The surface that this binder covers on Piso0_001636, a protein from Pichia sorbitophila, is made of strand residues, a stretch of helix and the loops beside them. The binder is a nanobody of 117 residues, numbered sequentially along the chain rather than by an antibody scheme.

Target sequence, possibly one domain of the protein: MQESNRFSGKLSKEQVMQNLTDYNAWSSVEEHEACIQGKPTVILTGIPPKKLVGSDQEKQLEWVVPLDIARGELDVGEINCWFSEIERISGHRPGRITLGTQNDDSTIVYYFVHDGIVKPQRN

Starting binder sequence: QVQLVESGGGLVQPGGSLRLSCAASRSIANAYVVGWYRQAPGKERESVASHEIGSPPYYADSVKGRFTISRDNAKNTVYLQMNSLKPEDTAVYYCTTFARGSSGASWGQGTQVTVSS

Predicted complex (target, then binder):
């Protein structure tokens, strides 16, 4: 039987990692330490077993941000921080990220968030 | 851990071309990302070009159409072809790679590019 540490943030990332690996058959799922708006967090990488959308390439790397059900509103500034932090970690700002949101019933729901929608240019 | 050594920098006139090379001490065939950053005097380091496996290359707006990132996995080398160089391209250029199992990107020591008449 698997035993886990019950910190709130660790639980969310563990649930998403298990879901990607065990239920969705992603490969190379890894966690990376990150800091978003001064708060330590974790961002995940993995390779889906199949293209997530038809325009994807085979074995495309995907960035997954695990989110707790207790999250408040997401704003444009926070989402931009995720893209910036991924660039700091990897040296590349991805065109999109995936949010992995754990709901009350422990299901994980995944959403794409594309760069450019969350950082509009002004003047 | 991978060591990265950049070469190919130097002094060039505006409108000229340079090709930067970045030799890796280990195989880059499984690197998720290869990239180039630059830092001009008095400015923050900025991404110039990068390539994530399975995606099209990224280029900063200031270099699109002029710079091309590429790599040769057999030679463990990343390249940056720089054409139509401008004085604003003057900077130290750094090579980066991000590989499976790493805690973050590895960085080279940098190579100086100076564009001046």
């Amino acid at each position: 039987m698997q035993e886990s540490n019950r910190f709130s943030g660790k639980l969310s990332k563990e649930q998403v990692m298990q879901n990607l690996t065990d239920y969705n058959a992603w490969s190379s799922v890894e966690e990376h330490e990150a800091c978003i708006q001064g708060k330590p967090t974790v961002i995940l990488t993995g390779i889906p077993p199949k293209k997530l959308v038809g325009s994807d390439q085979e074995k495309q790397l995907e960035w997954v941000v695990p989110l707790d059900i207790a999250r408040g509103e997401l704003d444009v500034g926070e989402i931009n921080c995720w893209f910036s932090e991924i660039e700091r970690i990897s040296g590349h700002r991805p065109g999109r990220i995936t949010l992995g949101t754990q709901n009350d019933d422990s299901t994980i729901v995944y959403y794409f968030v594309h760069d450019g929608i969350v950082k509009p240019q002004r003047n | 851990q991978v060591q990265l050594v950049e070469s190919g920098g130097g002094l060039v006139q505006p409108g000229g071309s340079l090709r930067l090379s970045c030799a890796a001490s280990r195989s880059i065939a499984n690197a998720y990302v290869v990239g180039w950053y630059r830092q001009a005097p008095g400015k923050e380091r900025e991404s110039v070009a990068s390539h994530e496996i399975g995606s099209p290359p990224y280029y900063a707006d200031s270099v699109k159409g002029r710079f091309t990132i590429s790599r040769d996995n057999a030679k463990n080398t990343v390249y940056l072809q720089m054409n139509s160089l401008k004085p604003e391209d003057t900077a130290v250029y750094y090579c980066t790679t991000f590989a499976r199992g790493s805690s973050g990107a590895s960085w080279g020591q940098g190579t100086q590019v100076t564009v001046s008449s």

All structures and binding changes described here are computational predictions, not experimental observations.

At the start, the binder's Phe98, in CDR3, packs against the target's His32, Trp63, Ile89 and Ser90. The CDR3 backbone hydrogen-bonds to target Glu30 through Gly101 and to Ile89 through Ala105. In CDR1, Tyr32 rests on target Leu61, and Val33 on Ser90 and His92. In CDR2, Ser50 and Glu52 hydrogen-bond to target His92 and Trp63 respectively, while framework Tyr37 bonds to target Glu87. Each mutant is compared with the parent sequence, meaning the best design so far.

Relative to the parent sequence, arginine in place of Tyr32 makes the nanobody a far poorer predicted binder. The tyrosine lies against target Leu61, whereas the mutant cannot be placed on the target with confidence. A flexible, charged side chain is probably a poor substitute for a ring on this nonpolar spot.

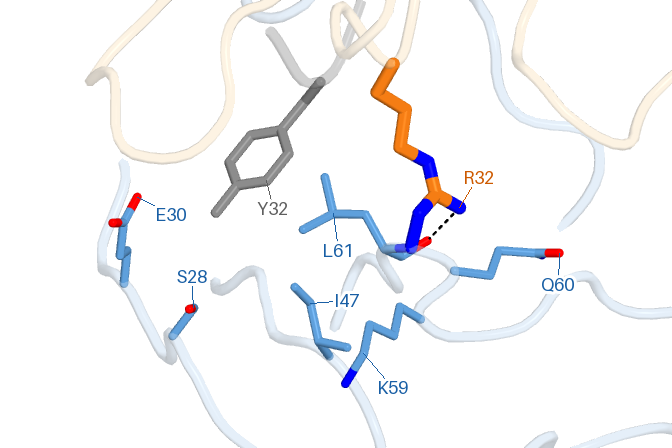
Arginine in place of Tyr32 near target Glu30 and Leu61, with the old side chain gray, the new one orange and target residues blue. These views use one predicted model apiece and draw its polar contacts as dashes; some don't hold up in repeat predictions, and the text doesn't count them.

For leucine in place of Ile53 together with histidine in place of Gly101, the computed result is weaker binding. Either residue at 53 only grazes target residues 59 to 61. His101 keeps the backbone bond to target Glu30 and adds another, and binder Arg100 gains one to target Ser28. These contacts do not explain the loss, and neither mutation can be blamed alone.

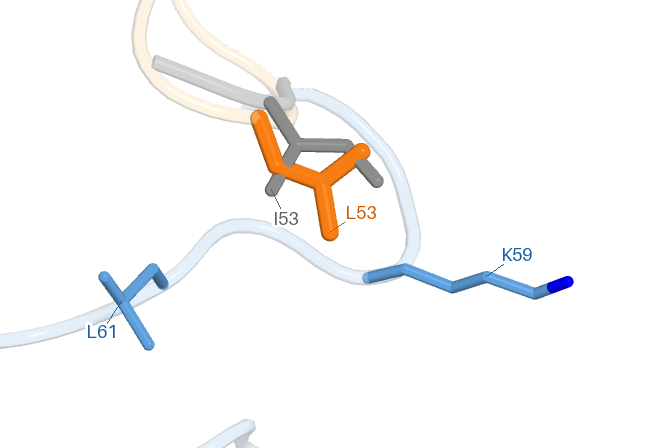
Leucine in place of Ile53, beside target Lys59 and Leu61.

With threonine in place of Phe98 and tryptophan in place of Ala105, the prediction is much worse. No reliable complex emerges. Threonine is too small to cover what the ring covers, and tryptophan may crowd the spot where alanine lies against target Ile89 and Ser90. Either could be responsible.

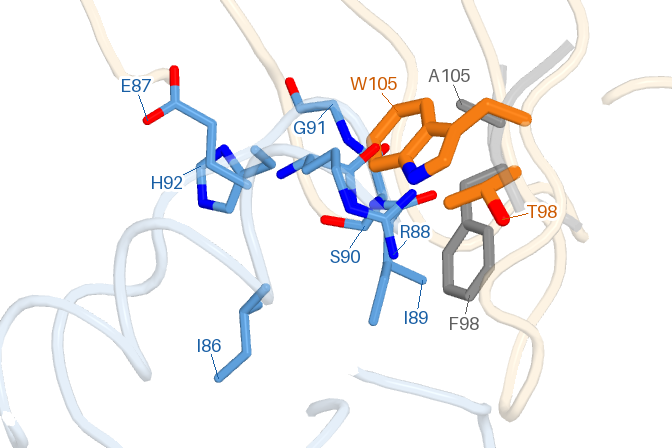
Threonine in place of Phe98 and tryptophan in place of Ala105, overlaid on the parent's pose near target residues 86 to 92.

Modelled binding with valine in place of Gly101 and alanine in place of Gly104 is far worse than the parent's. These glycines lie by target Glu30 and Ile89 respectively, and the mutant's position is uncertain. Branched valine might restrict the loop's backbone, but the two effects are not separated.

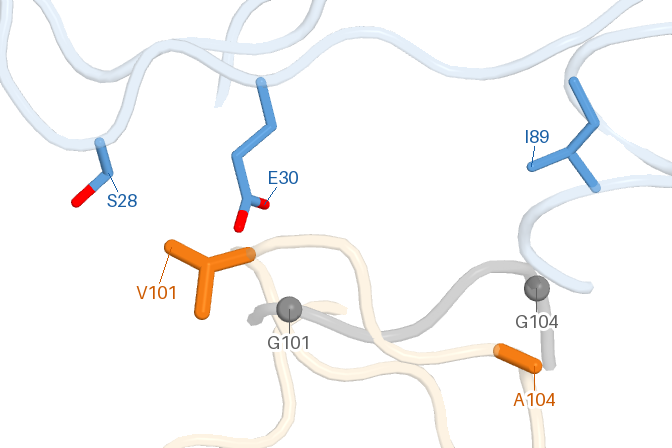
Valine in place of Gly101 and alanine in place of Gly104, overlaid on the parent's pose near target Glu30 and Ile89.

Once we put glycine in place of Val33 and asparagine in place of Ser55, binding is expected to fall sharply. No dependable binding arrangement is found. Valine packs on target Ser90 and His92, while Ser55 only brushes Gln60, so the missing valine is the likelier cause, though this is an inference.

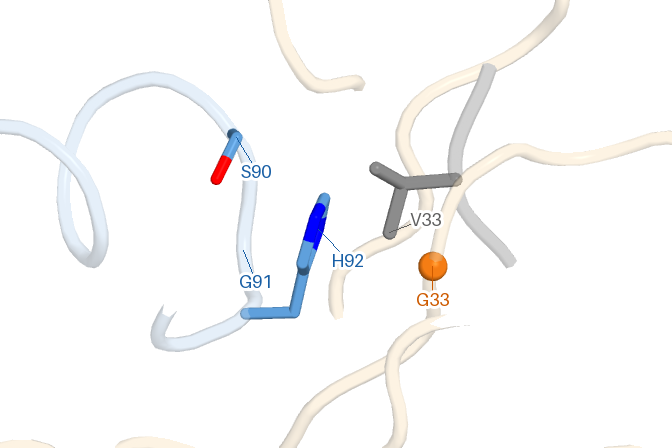
Glycine in place of Val33, by target Ser90, Gly91 and His92.

Glutamine in place of Glu52 may, by prediction, render the binder more potent at binding the target. It keeps the packing on target Leu61 and His92 and the hydrogen bond to Trp63, and adds a bond to the backbone of Leu61. An amide can donate a hydrogen bond as well as accept one, which a charged carboxylate cannot, and this plausibly explains the gain. Binder Arg100 also picks up a bond to target Ser28. This mutant becomes the parent sequence.

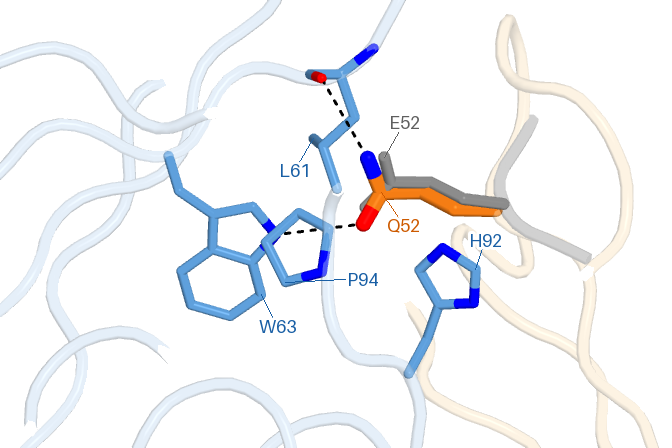
Glutamine in place of Glu52, among target Leu61, Trp63 and His92.

Glutamate in place of Gly104 makes an about equivalent predicted binder. The new side chain forms a salt bridge with target Arg88 and packs on Ile89, which glycine scarcely reaches. However, binder Arg100 loses its hold on target Ser28, so gain and loss may cancel. The parent keeps Gly104.

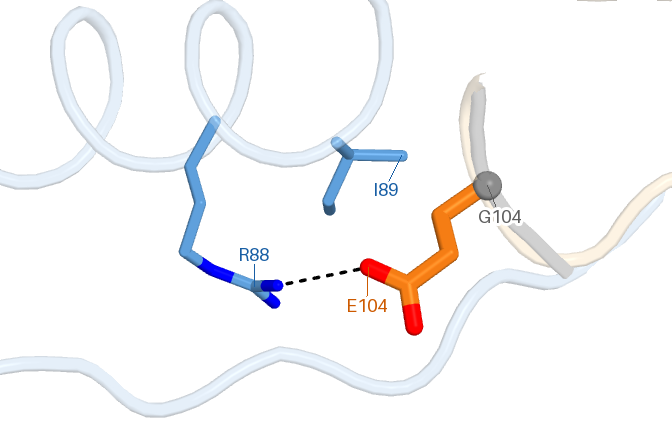
Glutamate in place of Gly104, next to target Arg88 and Ile89.

The calculation for phenylalanine in place of Arg100 gives weaker binding. The ring packs on target Ser28 and Glu30 but cannot reproduce arginine's hydrogen bond to Ser28, and binder Gln52 stops packing on target Leu61. A bulky ring seems ill suited to this polar patch.

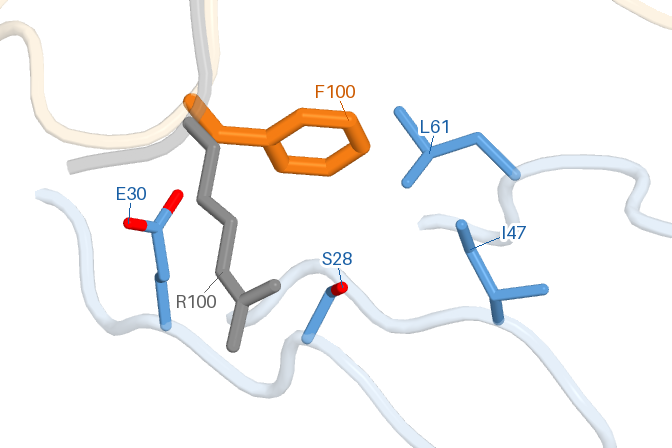
Phenylalanine in place of Arg100, near target Ser28 and Glu30.

For isoleucine in place of Phe98 with asparagine in place of Gly104, the predicted verdict is much worse. The mutant has no trustworthy placement. Position 104 has just tolerated a side chain, so suspicion falls on position 98, where isoleucine is hydrophobic but lacks the flat face that meets target His32 and Trp63.

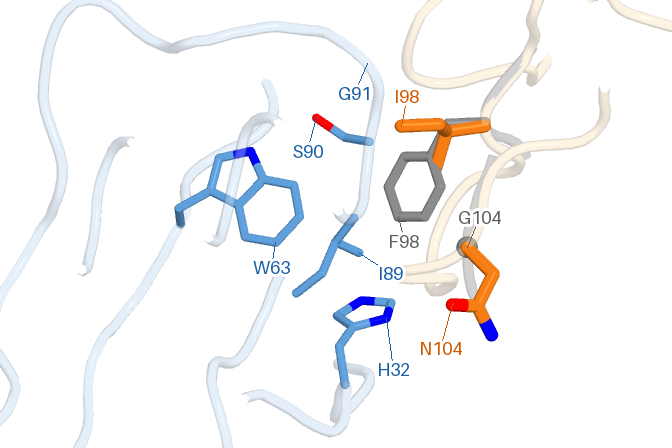
Isoleucine in place of Phe98 and asparagine in place of Gly104, overlaid on the parent's pose near target His32, Trp63 and Ile89.

Predicted binding with histidine in place of Phe98 is far below the parent's. Again the complex is unresolved, and this time a single mutation accounts for it. Histidine is aromatic but smaller and more polar, which suggests that the site between target Trp63 and Ile89 needs a ring that is also nonpolar.

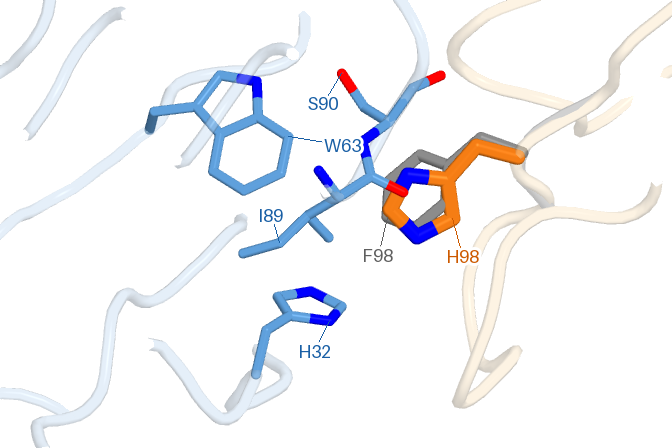
Histidine in place of Phe98, overlaid on the parent's pose among target His32, Trp63, Ile89 and Ser90.

With serine in place of Gly101, binding is expected to decrease. The backbone bond to target Glu30 survives, and serine adds a second bond to that residue. The contacts do not account for the decline, but they remind us that an extra hydrogen bond need not be a net gain.

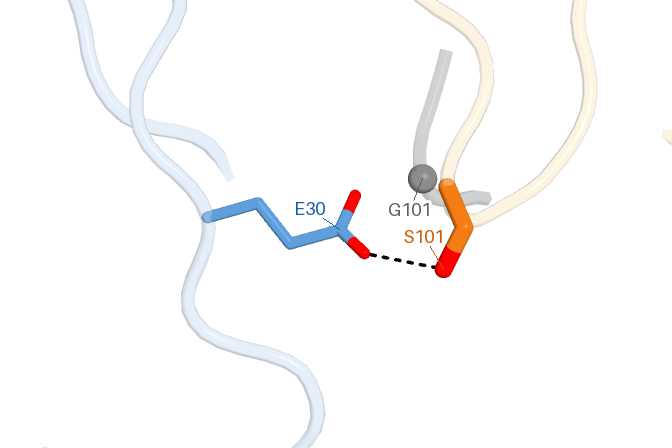
Serine in place of Gly101, beside target Glu30.

Asparagine in place of His51 with tyrosine in place of Phe98 is predicted to render the binder far less potent. Position 51 hardly meets target His92 in either form. Tyr98 hydrogen-bonds to target His32 but no longer packs on Trp63 or Ile89, and binder Ala105 loses its packing on target Ser90. The hydroxyl may pull the ring off its nonpolar partners, although Asn51 could contribute.

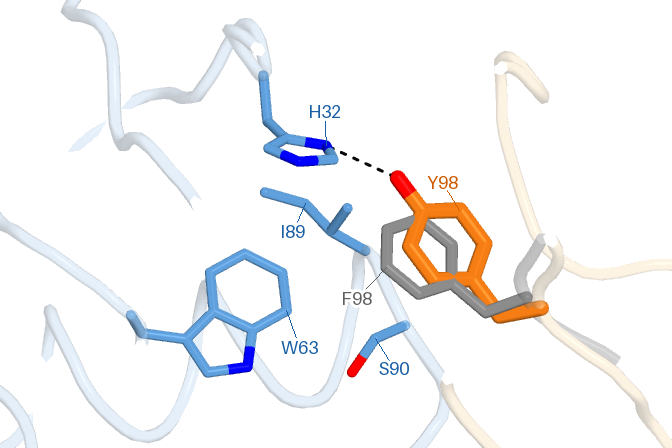
Tyrosine in place of Phe98, with target His32, Trp63, Ile89 and Ser90.

Leucine in place of Tyr32 and proline in place of Arg100 together make a poorer predicted binder. Leucine still packs on target Leu61, while proline gives up target Ser28 and only skims Glu30. Binder Ile53 gains a backbone bond to target Leu61, but Ala105 no longer packs on target Ser90. This pair alone cannot tell us which mutation is costly.

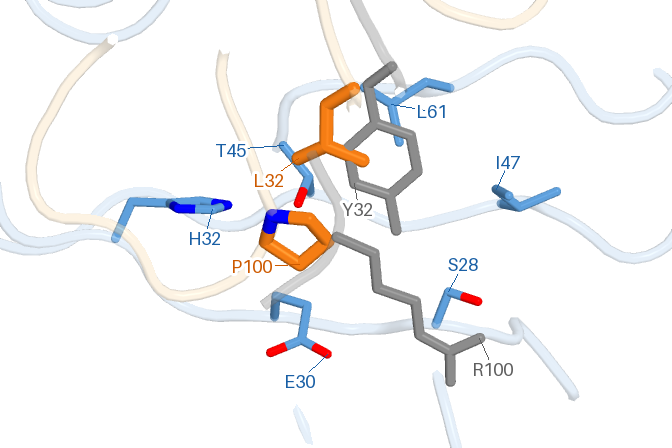
Leucine in place of Tyr32 and proline in place of Arg100, near target Ser28, Glu30 and Leu61.

For leucine in place of Ile53 with proline in place of Arg100, tighter binding is computed. Proline again gives up target Ser28. Leu53 makes a backbone-to-backbone bond with target Leu61, and binder Tyr32 now packs on and hydrogen-bonds to target Glu30. The backbone bond appears in both proline mutants, so proline may help the loops settle differently. Each mutation has also appeared in a less favorable pairing, so the credit belongs to the combination. Both join Gln52 in the new parent sequence.

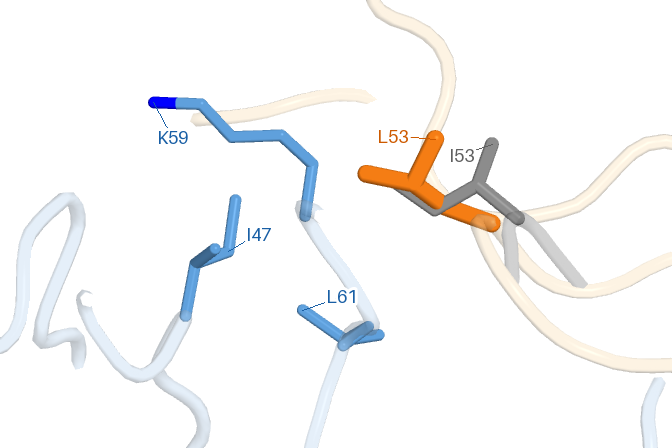
Leucine in place of Ile53, near target Ile47, Lys59 and Leu61.

With phenylalanine in place of Tyr32 and glutamine in place of Ser55, the prediction is worse. The ring still packs on target Glu30 and Leu61, but without the hydroxyl its bond to Glu30 is gone. Gln55 makes only glancing contact with target Gln60 and Leu61. The lost bond is a plausible cause, though not an isolated one.

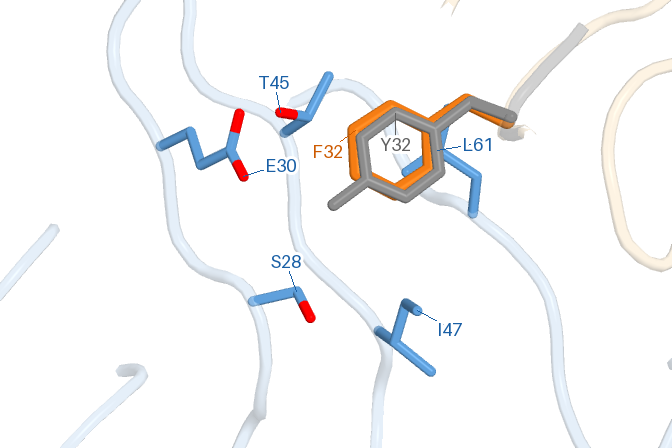
Phenylalanine in place of Tyr32, near target Glu30 and Leu61.

Modelled binding with asparagine in place of Val33 is much worse than the parent's. Packing on target Ser90 and His92 gives way to hydrogen bonds with the backbone of Ser90 and Gly91. Binder Tyr37 gains packing on target Glu87, and Gln52 a bond to His92, but Gln52 loses its contacts with target Leu61 and its bond to Trp63. A polar group here appears to disturb the neighboring network.

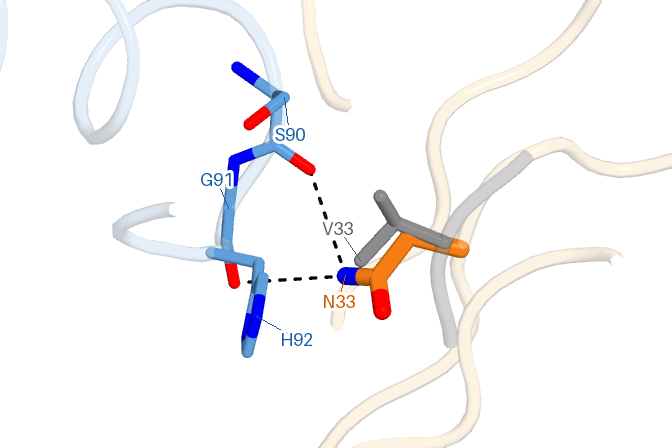
Asparagine in place of Val33, against target Ser90, Gly91 and His92.

Given tryptophan in place of Tyr32, binding is expected to stay about level. The bond to target Glu30 disappears, but the larger ring packs on Thr45 as well as Glu30 and Leu61, and binder Leu53 gains packing on target Lys59. Broader contact seems to compensate. The parent retains tyrosine.

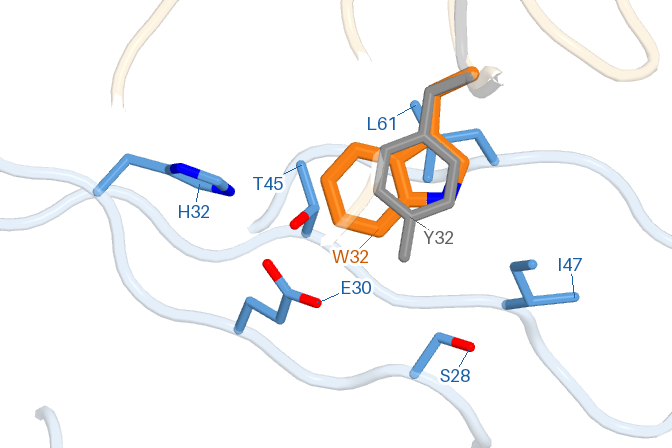
Tryptophan in place of Tyr32, near target Glu30, Thr45 and Leu61.

Asparagine in place of Gly101 is predicted to leave the binder about equally potent. The backbone bond to target Glu30 persists and nothing is added. Glycine is therefore not indispensable here, although the parent keeps it.

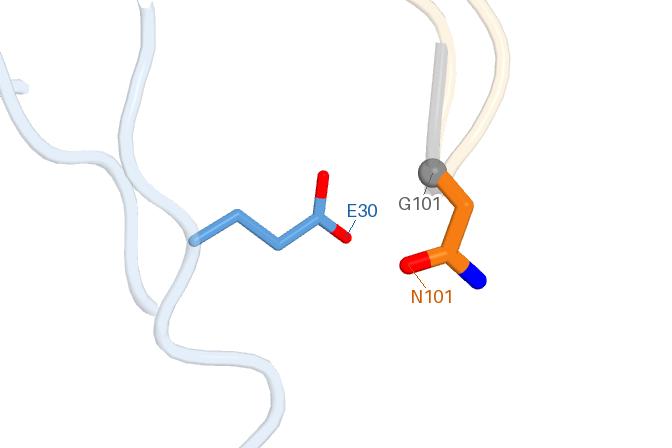
Asparagine in place of Gly101, beside target Glu30.

Relative to the parent sequence, phenylalanine in place of Leu53 makes a far poorer predicted binder. The ring packs on target Lys59, but the backbone bond to Leu61 is lost. Accommodating the larger side chain probably draws the two backbones apart.

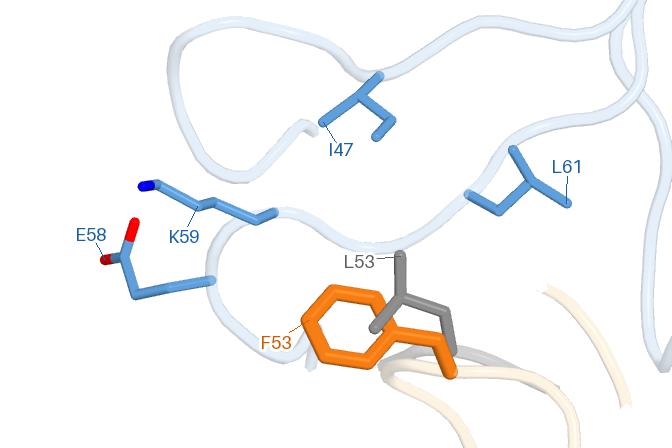
Phenylalanine in place of Leu53, near target Lys59 and Leu61.

The best design overall carries glutamine in place of Glu52, leucine in place of Ile53 and proline in place of Arg100. It is predicted to bind far better than the starting nanobody, with a confidently modelled interface.

Final binder sequence: QVQLVESGGGLVQPGGSLRLSCAASRSIANAYVVGWYRQAPGKERESVASHQLGSPPYYADSVKGRFTISRDNAKNTVYLQMNSLKPEDTAVYYCTTFAPGSSGASWGQGTQVTVSS

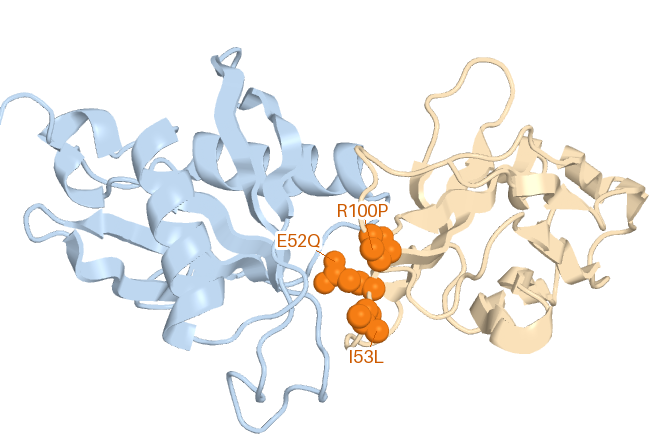
The whole final complex, with the target pale blue, the binder pale orange and the side chains that differ from the start as orange spheres.

What does this target want from a binder? The predictions favor phenylalanine at binder position 98, against target His32, Trp63, Ile89 and Ser90, and a small nonpolar valine at 33, against Ser90 and His92. They favor glutamine at 52, bridging the target's Leu61 backbone and Trp63, and tyrosine or tryptophan at 32, across Glu30 and Leu61. Leucine at 53 is favored in combination with proline at 100, with the backbone of 53 bonded to target Leu61. Binder positions 101 and 105 contribute backbone bonds, and Tyr37 and Ser50 add polar contacts whose importance is untested.

The predictions argue against smaller or more polar residues at 98, asparagine at 33, arginine at 32, and phenylalanine at 53 or 100. They give no reward for extra side-chain bonds from 101 or 104. A new polar contact looks most useful when, as with Gln52, the packing around it is preserved.